The target is Exosporium protein C from Bacillaceae: MAKQIFGFGSSVPTSASESLNRTIPMTPQSIKLAAFGLFVPNQSNNVLLNATVGVKATALTPTALFTIFRNSAVIFTTRITLDEDVGDFQTISFQAIETNAPGGYHSYSVRVELDSSLLLDQAEVIGPITFSGYSIG

The starting binder is a 119-residue nanobody: QVKLQESGGGLVQPGESLTLSCAVSVRINDNFKMGWYRQAPGKQREMVASIWYDGFLLYLDSVKGRFTVSRDNTKNTVKLQMNSLKPEDTAIYYCNASNFDDDGQRNYWGQGTQVTVSS

Folding the sequences together gives this model.
């Protein structure tokens, strides 16, 4: 059985570590890291999404929450706990899979926020930021 | 202007339950995430539970299994059922509405309701 790629989308704001110093805001505030459009056929489809984001704790042990949206709907979340004393530069890569994605043209985006209870937790997005996806059916 | 009003806070004993309610003053469109956040003295505000318009849920790990968030779209209310309360749950609880659009994210907050679990 042959599968087809019906679409590809990508957003690569930066491909280099230490190319950014974007403060990650405390929940519920968040920042959008990347977004792209993707067509999904009306038939039952899989959407495969990939992201790579470089981050750095700048104080204490923040937890970063990454969220992938299809339009306004959350389709994927992941967390990473950072430690200023242990790792200066952290790169997180994650893959999200939607089965039975609705048909149509969608905007996929990835956002980040701090999901931490410590008063002085701080972190930044330092790059890279790559975000891409395929519509496969 | 969106206004949020919390109710249902109070003083309880450990192991007891409370139900918090959040009433929204205007119609909230499909792009809203609703949530409950709490802040104890000297700590940063933390997410307790959130619910998206399509029913997707997130919970703070320490409240999973004890707290349940739900939304009534016909009444524009969000509730937080808090069971098996512990002294560590003592905080001001805030309702939040987050609207996502092309310009980014807008956040609306309630005034907060105090929950105190005696030690």
């Amino acid at each position: 059985m042959a599968k087809q790629i019906f679409g590809f989308g990508s957003s690569v704001p930066t491909s280099a570590s230490e190319s950014l110093n974007r403060t990650i805001p405390m929940t519920p505030q968040s920042i959008k890291l990347a977004a792209f459009g993707l067509f999904v056929p009306n038939q039952s489809n899989n959407v495969l999404l990939n992201a790579t984001v470089g981050v750095k704790a700048t104080a204490l042990t923040p937890t970063a929450l990454f969220t992938i949206f299809r339009n306004s709907a959350v389709i994927f979340t992941t967390r990473i706990t950072l430690d200023e004393d242990v790792g200066d530069f952290q790169t997180i890569s994650f893959q999200a899979i939607e089965t039975n994605a609705p048909g149509g043209y969608h905007s996929y985006s990835v956002r980040v926020e701090l999901d931490s209870s410590l008063l002085l937790d701080q972190a930044e997005v330092i790059g890279p930021i790559t975000f891409s996806g395929y519509s496969i059916g | 202007q969106v206004k949020l009003q919390e109710s249902g806070g109070g003083l309880v004993q450990p192991g007891e339950s409370l139900t918090l309610s959040c009433a929204v003053s205007v119609r909230i469109n499909d792009n809203f995430k609703m949530g409950w956040y709490r802040q104890a003295p000297g700590k940063q505000r933390e997410m307790v539970a959130s619910i998206w318009y399509d029913g997707f849920l997130l919970y703070l790990d320490s409240v999973k299994g004890r707290f349940t968030v739900s939304r009534d779209n016909t009444k524009n209310t969000v509730k937080l059922q808090m069971n098996s309360l512990k002294p560590e749950d003592t905080a001001i609880y805030y309702c939040n509405a987050s609207n996502f659009d092309d310009d980014g994210q807008r956040n609306y907050w309630g005034q907060g309701t105090q929950v105190t679990v005696s030690s």

The site combines strands and loops. The target's strands offer a hydrophobic patch around Phe69 and Val74, along with charged Lys32, Arg79, Arg111 and Glu113. Its loops contribute Thr27 through Ser30, Ser72, Asp115 and Leu119. The nanobody meets this surface with its framework and all three binding loops, CDR1 to CDR3.

All structures and binding effects here come from computer prediction, with nothing measured at the bench. Numbering runs sequentially along each chain, without an antibody scheme. Each mutant is built from and compared with the working design, the best so far.

## Mutant 1: Q105D

The Q105D variant is predicted to bind the target worse. In CDR3, Gln105 hydrogen-bonds to the target's Ser30 side chain and the backbone of Pro28 and Ser30. With aspartate, no reliable binding arrangement emerges, perhaps because it is shorter and cannot donate hydrogen bonds.

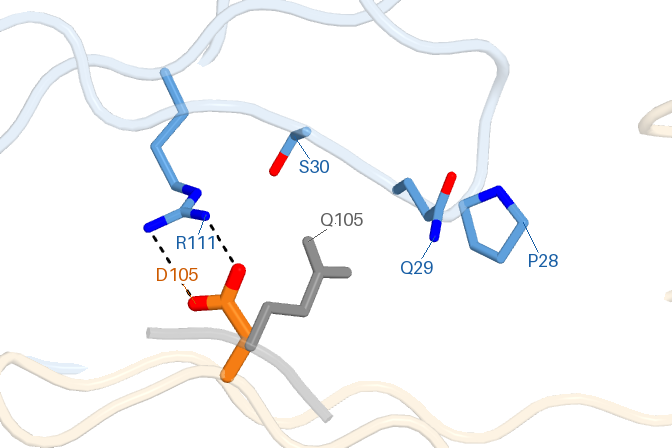
Q105D beside target Pro28, Gln29, Ser30 and Arg111, with the old side chain gray, the new one orange and target residues blue. In every panel, a dashed line is a polar contact in that particular model; some don't hold up in repeat predictions, and the text doesn't count them.

## Mutant 2: N31Y and Q105M

Under N31Y and Q105M, predicted binding is impaired. CDR1's Asn31 hydrogen-bonds to target Ser72, so this pair replaces two hydrogen-bonding amides with greasier groups. The complex becomes uncertain, and neither swap can be blamed alone.

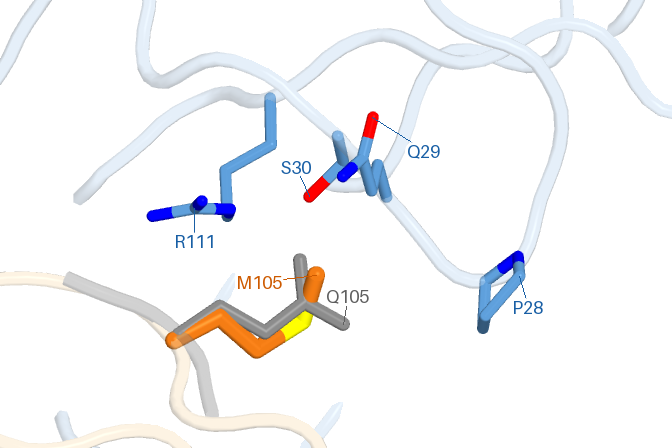
Q105M with target Pro28, Gln29, Ser30 and Arg111.

## Mutant 3: F100R

The computed outcome for F100R is a loss. Phe100 in CDR3 rests against target Phe69 and Arg111, whereas the mutant has no convincing placement. Arginine would remove the aromatic ring and bring a positive charge near another, a plausible double penalty.

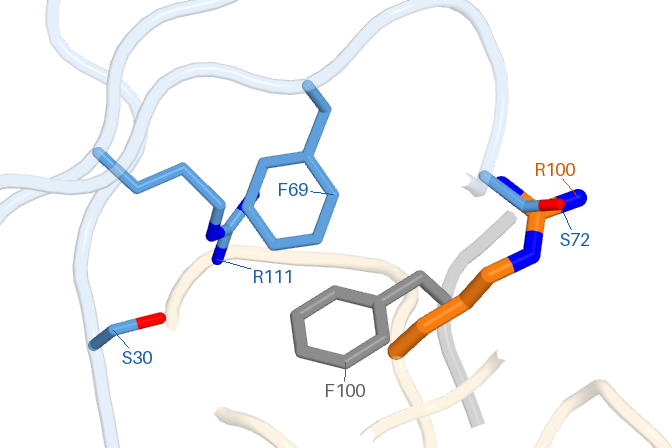
F100R with target Ser30, Phe69, Ser72 and Arg111.

## Mutant 4: N31L

If you make N31L, predicted binding goes down. Leucine is close to asparagine in size but offers nothing polar to target Ser72. This spot may dislike hydrophobic side chains, though the mutant's position is too uncertain to reveal new contacts.

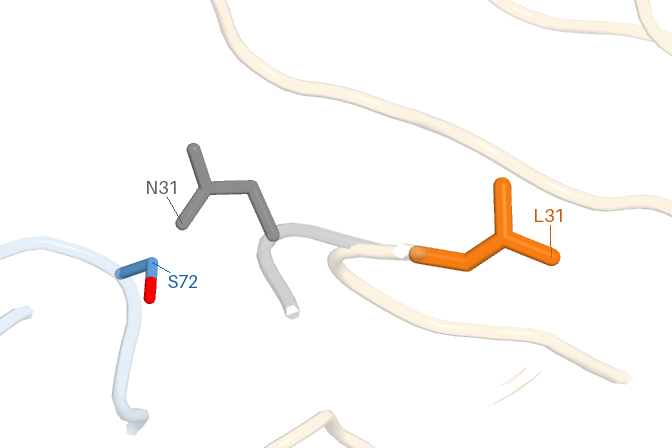
N31L laid onto the earlier design's pose, beside target Ser72.

## Mutant 5: N96V and F100Y

The variant with N96V and F100Y shows reduced binding in the prediction. In the working design's CDR3, Asn96 touches target Pro28, and Phe100 meets target Phe69 and Arg111. The mutant cannot be placed reliably, leaving each swap's share unknown.

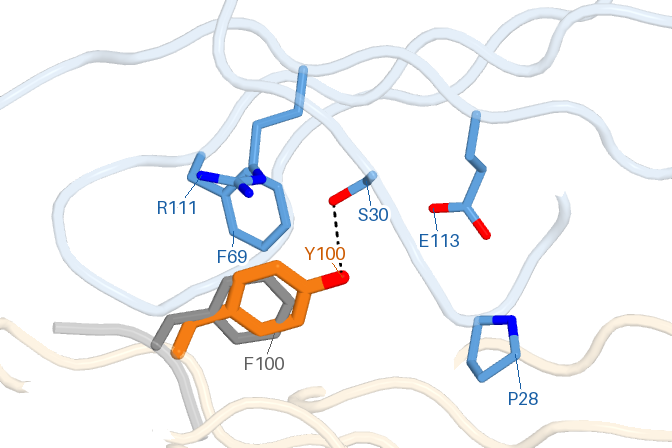
F100Y with target Pro28, Phe69, Arg111 and Glu113.

## Mutant 6: K33R

Introducing K33R increases predicted affinity. CDR1's Lys33 only grazes target Pro28 and Glu113, but arginine hydrogen-bonds to the former's backbone and forms a salt bridge with the latter. The charge is unchanged, so the benefit probably comes from arginine's reach and broad, hydrogen-donating tip. Binder Gln105 also gains a hydrogen bond to target Arg111. K33R joins the working design.

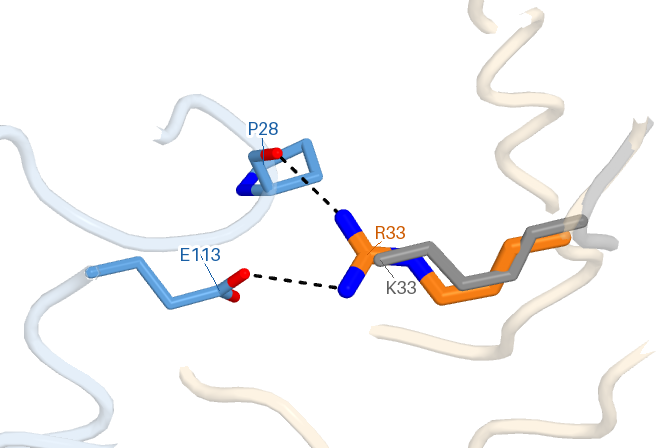
K33R with target Pro28 and Glu113.

## Mutant 7: D54L and L58Q

The variant carrying D54L and L58Q, both in CDR2, is expected to bind worse. Leu54 settles against target Val74, which Asp54 hardly reaches. However, Leu58's packing against target Leu65 gives way to glancing contacts from glutamine. Binder Trp52 and Phe56 also lose target Val74 and Thr77 respectively, so the lost packing may outweigh the new.

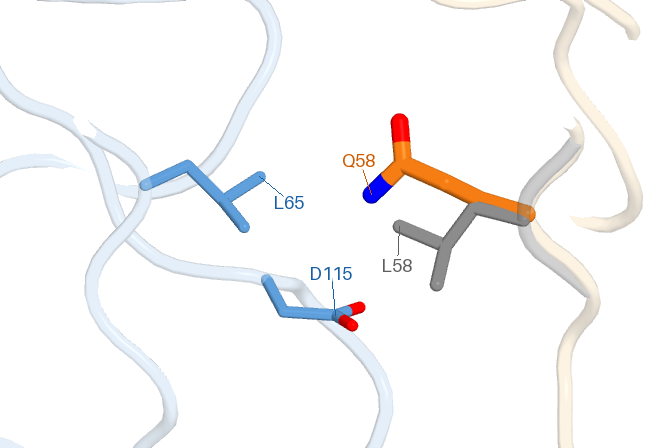
L58Q near target Leu65 and Asp115, with the old binder laid onto the new pose.

## Mutant 8: D54Y and N96D

With D54Y and N96D, modelled binding is severely impaired. One swap puts a large ring where Asp54 skims target Val74, and the other puts a charge where Asn96 meets target Pro28. Either could be costly, but there is no trustworthy complex to say which.

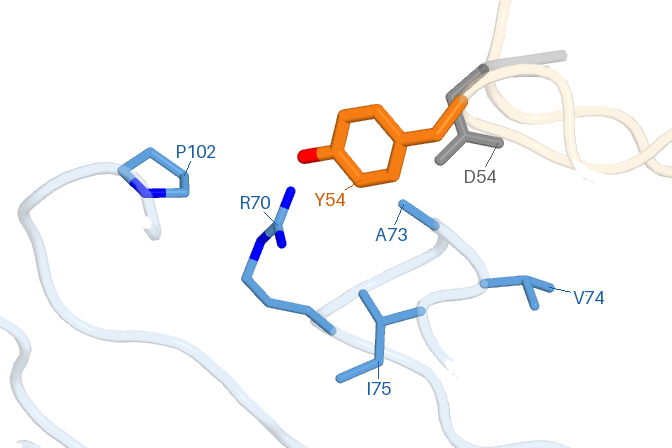
D54Y laid onto the earlier design's pose, near target Arg70, Ala73, Val74 and Ile75.

## Mutant 9: F100L

Against the working design, F100L is a predicted loss. Leucine keeps phenylalanine's contact with target Phe69 but gives up target Arg111. Hydrophobicity alone seems insufficient, perhaps because a flat ring lies better against arginine.

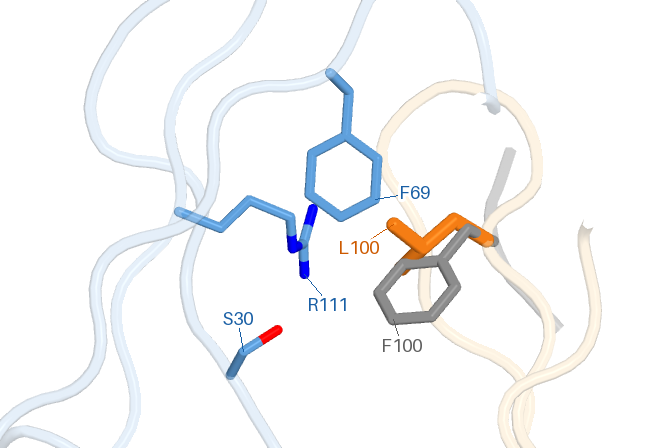
F100L with target Ser30, Phe69 and Arg111.

## Mutant 10: R33M

Make R33M, and computed binding drops. Methionine is long and flexible, but cannot reproduce arginine's salt bridge to target Glu113 or its hydrogen bond to target Pro28. No dependable pose results, consistent with those polar links mattering.

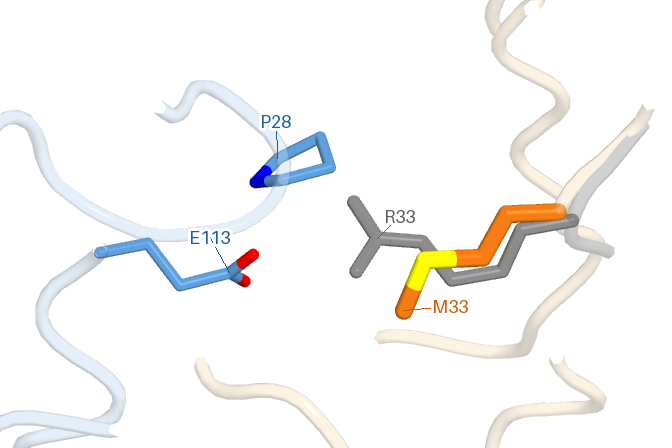
R33M laid onto the earlier design's pose, with target Pro28 and Glu113.

## Mutant 11: N31S and L58R

The variant combining N31S and L58R shows improved predicted binding. Arg58 keeps leucine's contact with target Leu65 and adds a salt bridge to target Asp115, though it also lies against the target's like-charged Arg79. Ser31 gives up asparagine's hydrogen bond to target Ser72. The salt bridge is a tempting explanation, but the swaps arrive together. Both enter the working design.

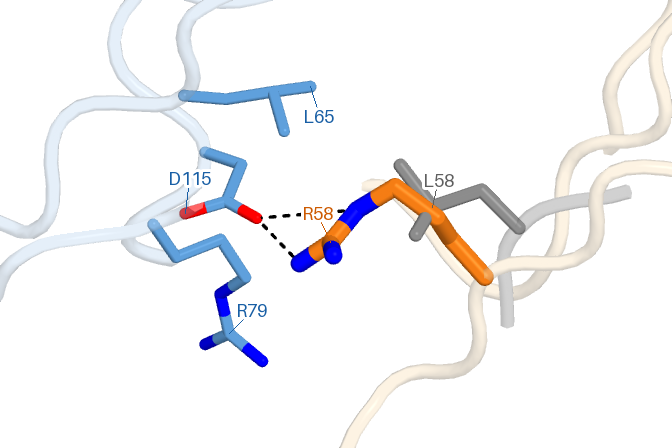
L58R with target Leu65, Arg79 and Asp115.

## Mutant 12: Q105H

Introducing Q105H sharply decreases predicted affinity. Histidine leans against target Gln29 and Ser30 but makes none of glutamine's hydrogen bonds to that loop. Binder Phe100 also loses target Phe69. As with aspartate, the likely problem is that glutamine's length and amide geometry are hard to imitate.

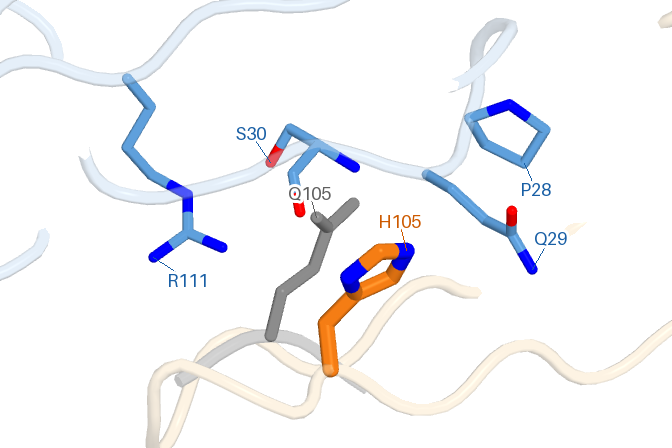
Q105H with target Pro28, Gln29, Ser30 and Arg111.

## Mutant 13: R33K and F56Y

The variant with R33K and F56Y is predicted to bind far worse. Lys33 retains the salt bridge to target Glu113, but hydrogen-bonds to target Thr27 instead of Pro28. In CDR2, Phe56 covers target Val74, Ile75 and Phe76, while tyrosine merely brushes target Arg79. Leaving that hydrophobic strand looks expensive, although both swaps may contribute.

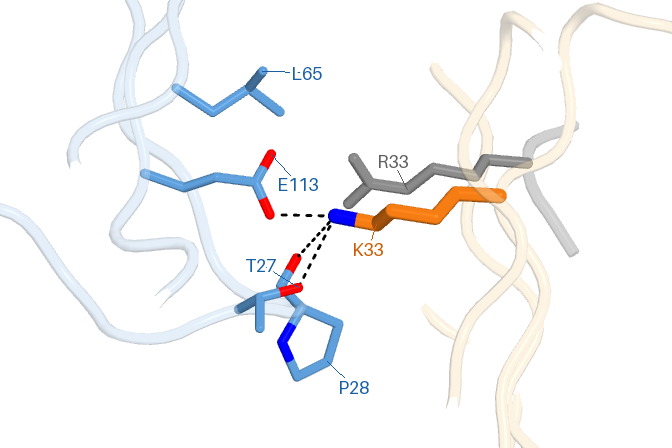
R33K with target Thr27, Pro28, Leu65 and Glu113.

## Mutant 14: F100Y

Under F100Y alone, predicted binding is impaired. Tyrosine touches target Phe69 and Arg111 just as phenylalanine does, while binder Phe56 trades target Ile75 for Thr77. These contacts do not clearly explain the loss.

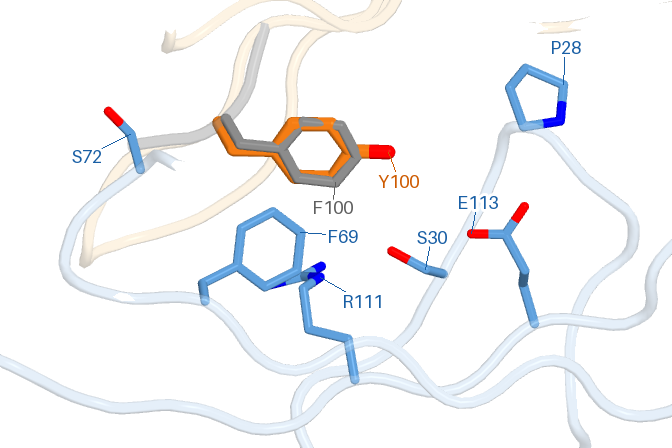
F100Y with target Ser30, Phe69, Ser72, Arg111 and Glu113.

## Mutant 15: R58N

The predicted outcome for R58N is a wash. Asparagine replaces the salt bridge to target Asp115 with a hydrogen bond and lets go of target Leu65 and Arg79. Relief from charge repulsion may offset the lost contacts. The working design keeps Arg58.

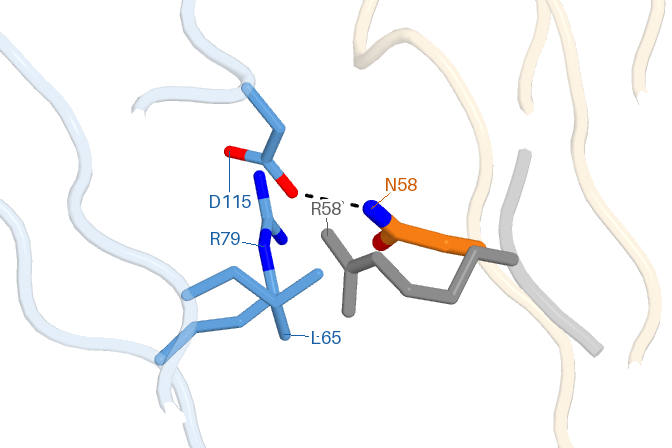
R58N with target Leu65, Arg79 and Asp115.

## Mutant 16: D30E and G104D

If you make D30E and G104D, modelled binding goes up. In CDR1, Glu30 keeps aspartate's contact with target Ala73 but loses its hydrogen bond to target Ser72. In CDR3, Gly104 scarcely reaches target Arg111, and Asp104 finds no lasting partner.

Those local changes do not explain the gain. The effect may be indirect, since binder Trp52 and Phe56 pick up target Thr67 and Thr77 respectively, though binder Arg58 loses target Leu65. Both swaps are carried forward.

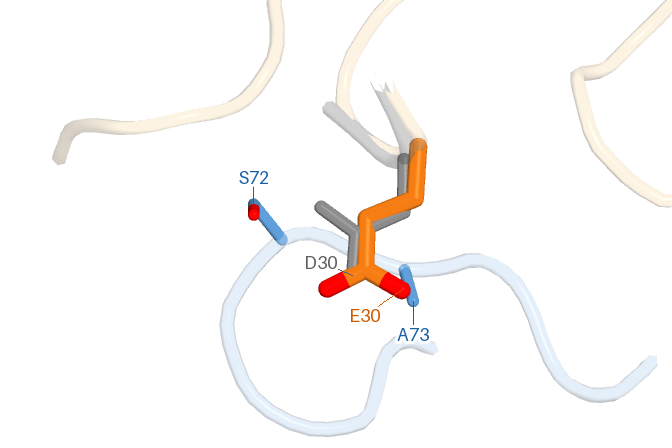
D30E with target Ser72 and Ala73.

## Mutant 17: S31G and N107P

The variant with S31G and N107P shows greatly reduced predicted binding. Ser31 by now rests against target Ser72, a contact glycine loses. In CDR3, Pro107 keeps asparagine's contact with target Pro28 and adds Gln29, yet binder Glu30, Trp52 and Phe56 each shed some packing. Glycine loosens a backbone and proline restricts it, so either might disturb the loops.

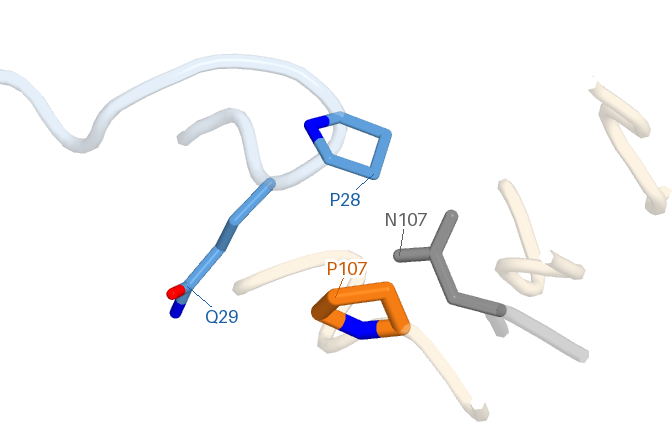
N107P with target Pro28 and Gln29.

## What this target wants

The best design carries D30E, S31 from N31S, K33R, L58R and G104D: QVKLQESGGGLVQPGESLTLSCAVSVRINESFRMGWYRQAPGKQREMVASIWYDGFLRYLDSVKGRFTVSRDNTKNTVKLQMNSLKPEDTAIYYCNASNFDDDDQRNYWGQGTQVTVSS

It is predicted to bind far better than the starting nanobody, with moderate confidence in the modelled interface.

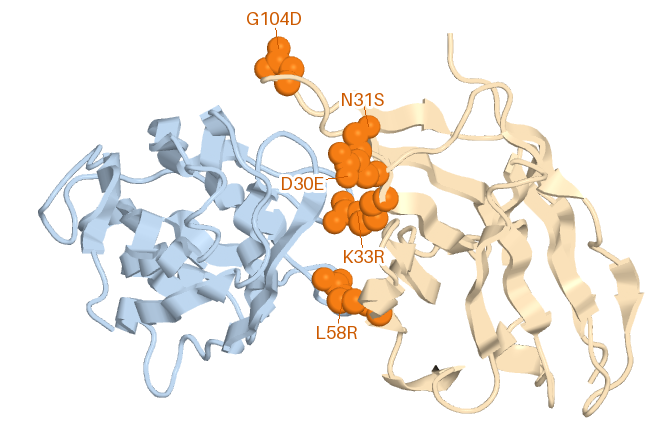
The final complex, with the target pale blue, the binder pale orange and side chains that differ from the start as orange spheres.

The predictions favor aromatic side chains over the target's strands. Binder Trp52 covers target Thr67, Phe69 and Val74, binder Phe56 lies along target Val74 through Thr77, and binder Phe100 spans target Phe69 and Arg111. The evidence is clearest at position 100, where phenylalanine beats arginine, leucine and even tyrosine.

At the target's Pro28 loop, they favor long hydrogen-bond donors: glutamine at binder position 105, and arginine at 33, which also pairs with target Glu113. Framework Tyr37 and Trp109 rest against this loop, and binder Asp103 forms a salt bridge with target Lys32, though no mutant tests those three. Binder position 58 has more freedom, with arginine and asparagine both reaching target Asp115 and faring similarly.

The predictions argue against replacing the binder's Arg33, Phe100 or Gln105, and against a bulky hydrophobe at 31. Large side chains at 54, tyrosine at 56, glutamine at 58, changes at 96, glycine at 31 and proline at 107 also deserve caution, although each appears only alongside another swap.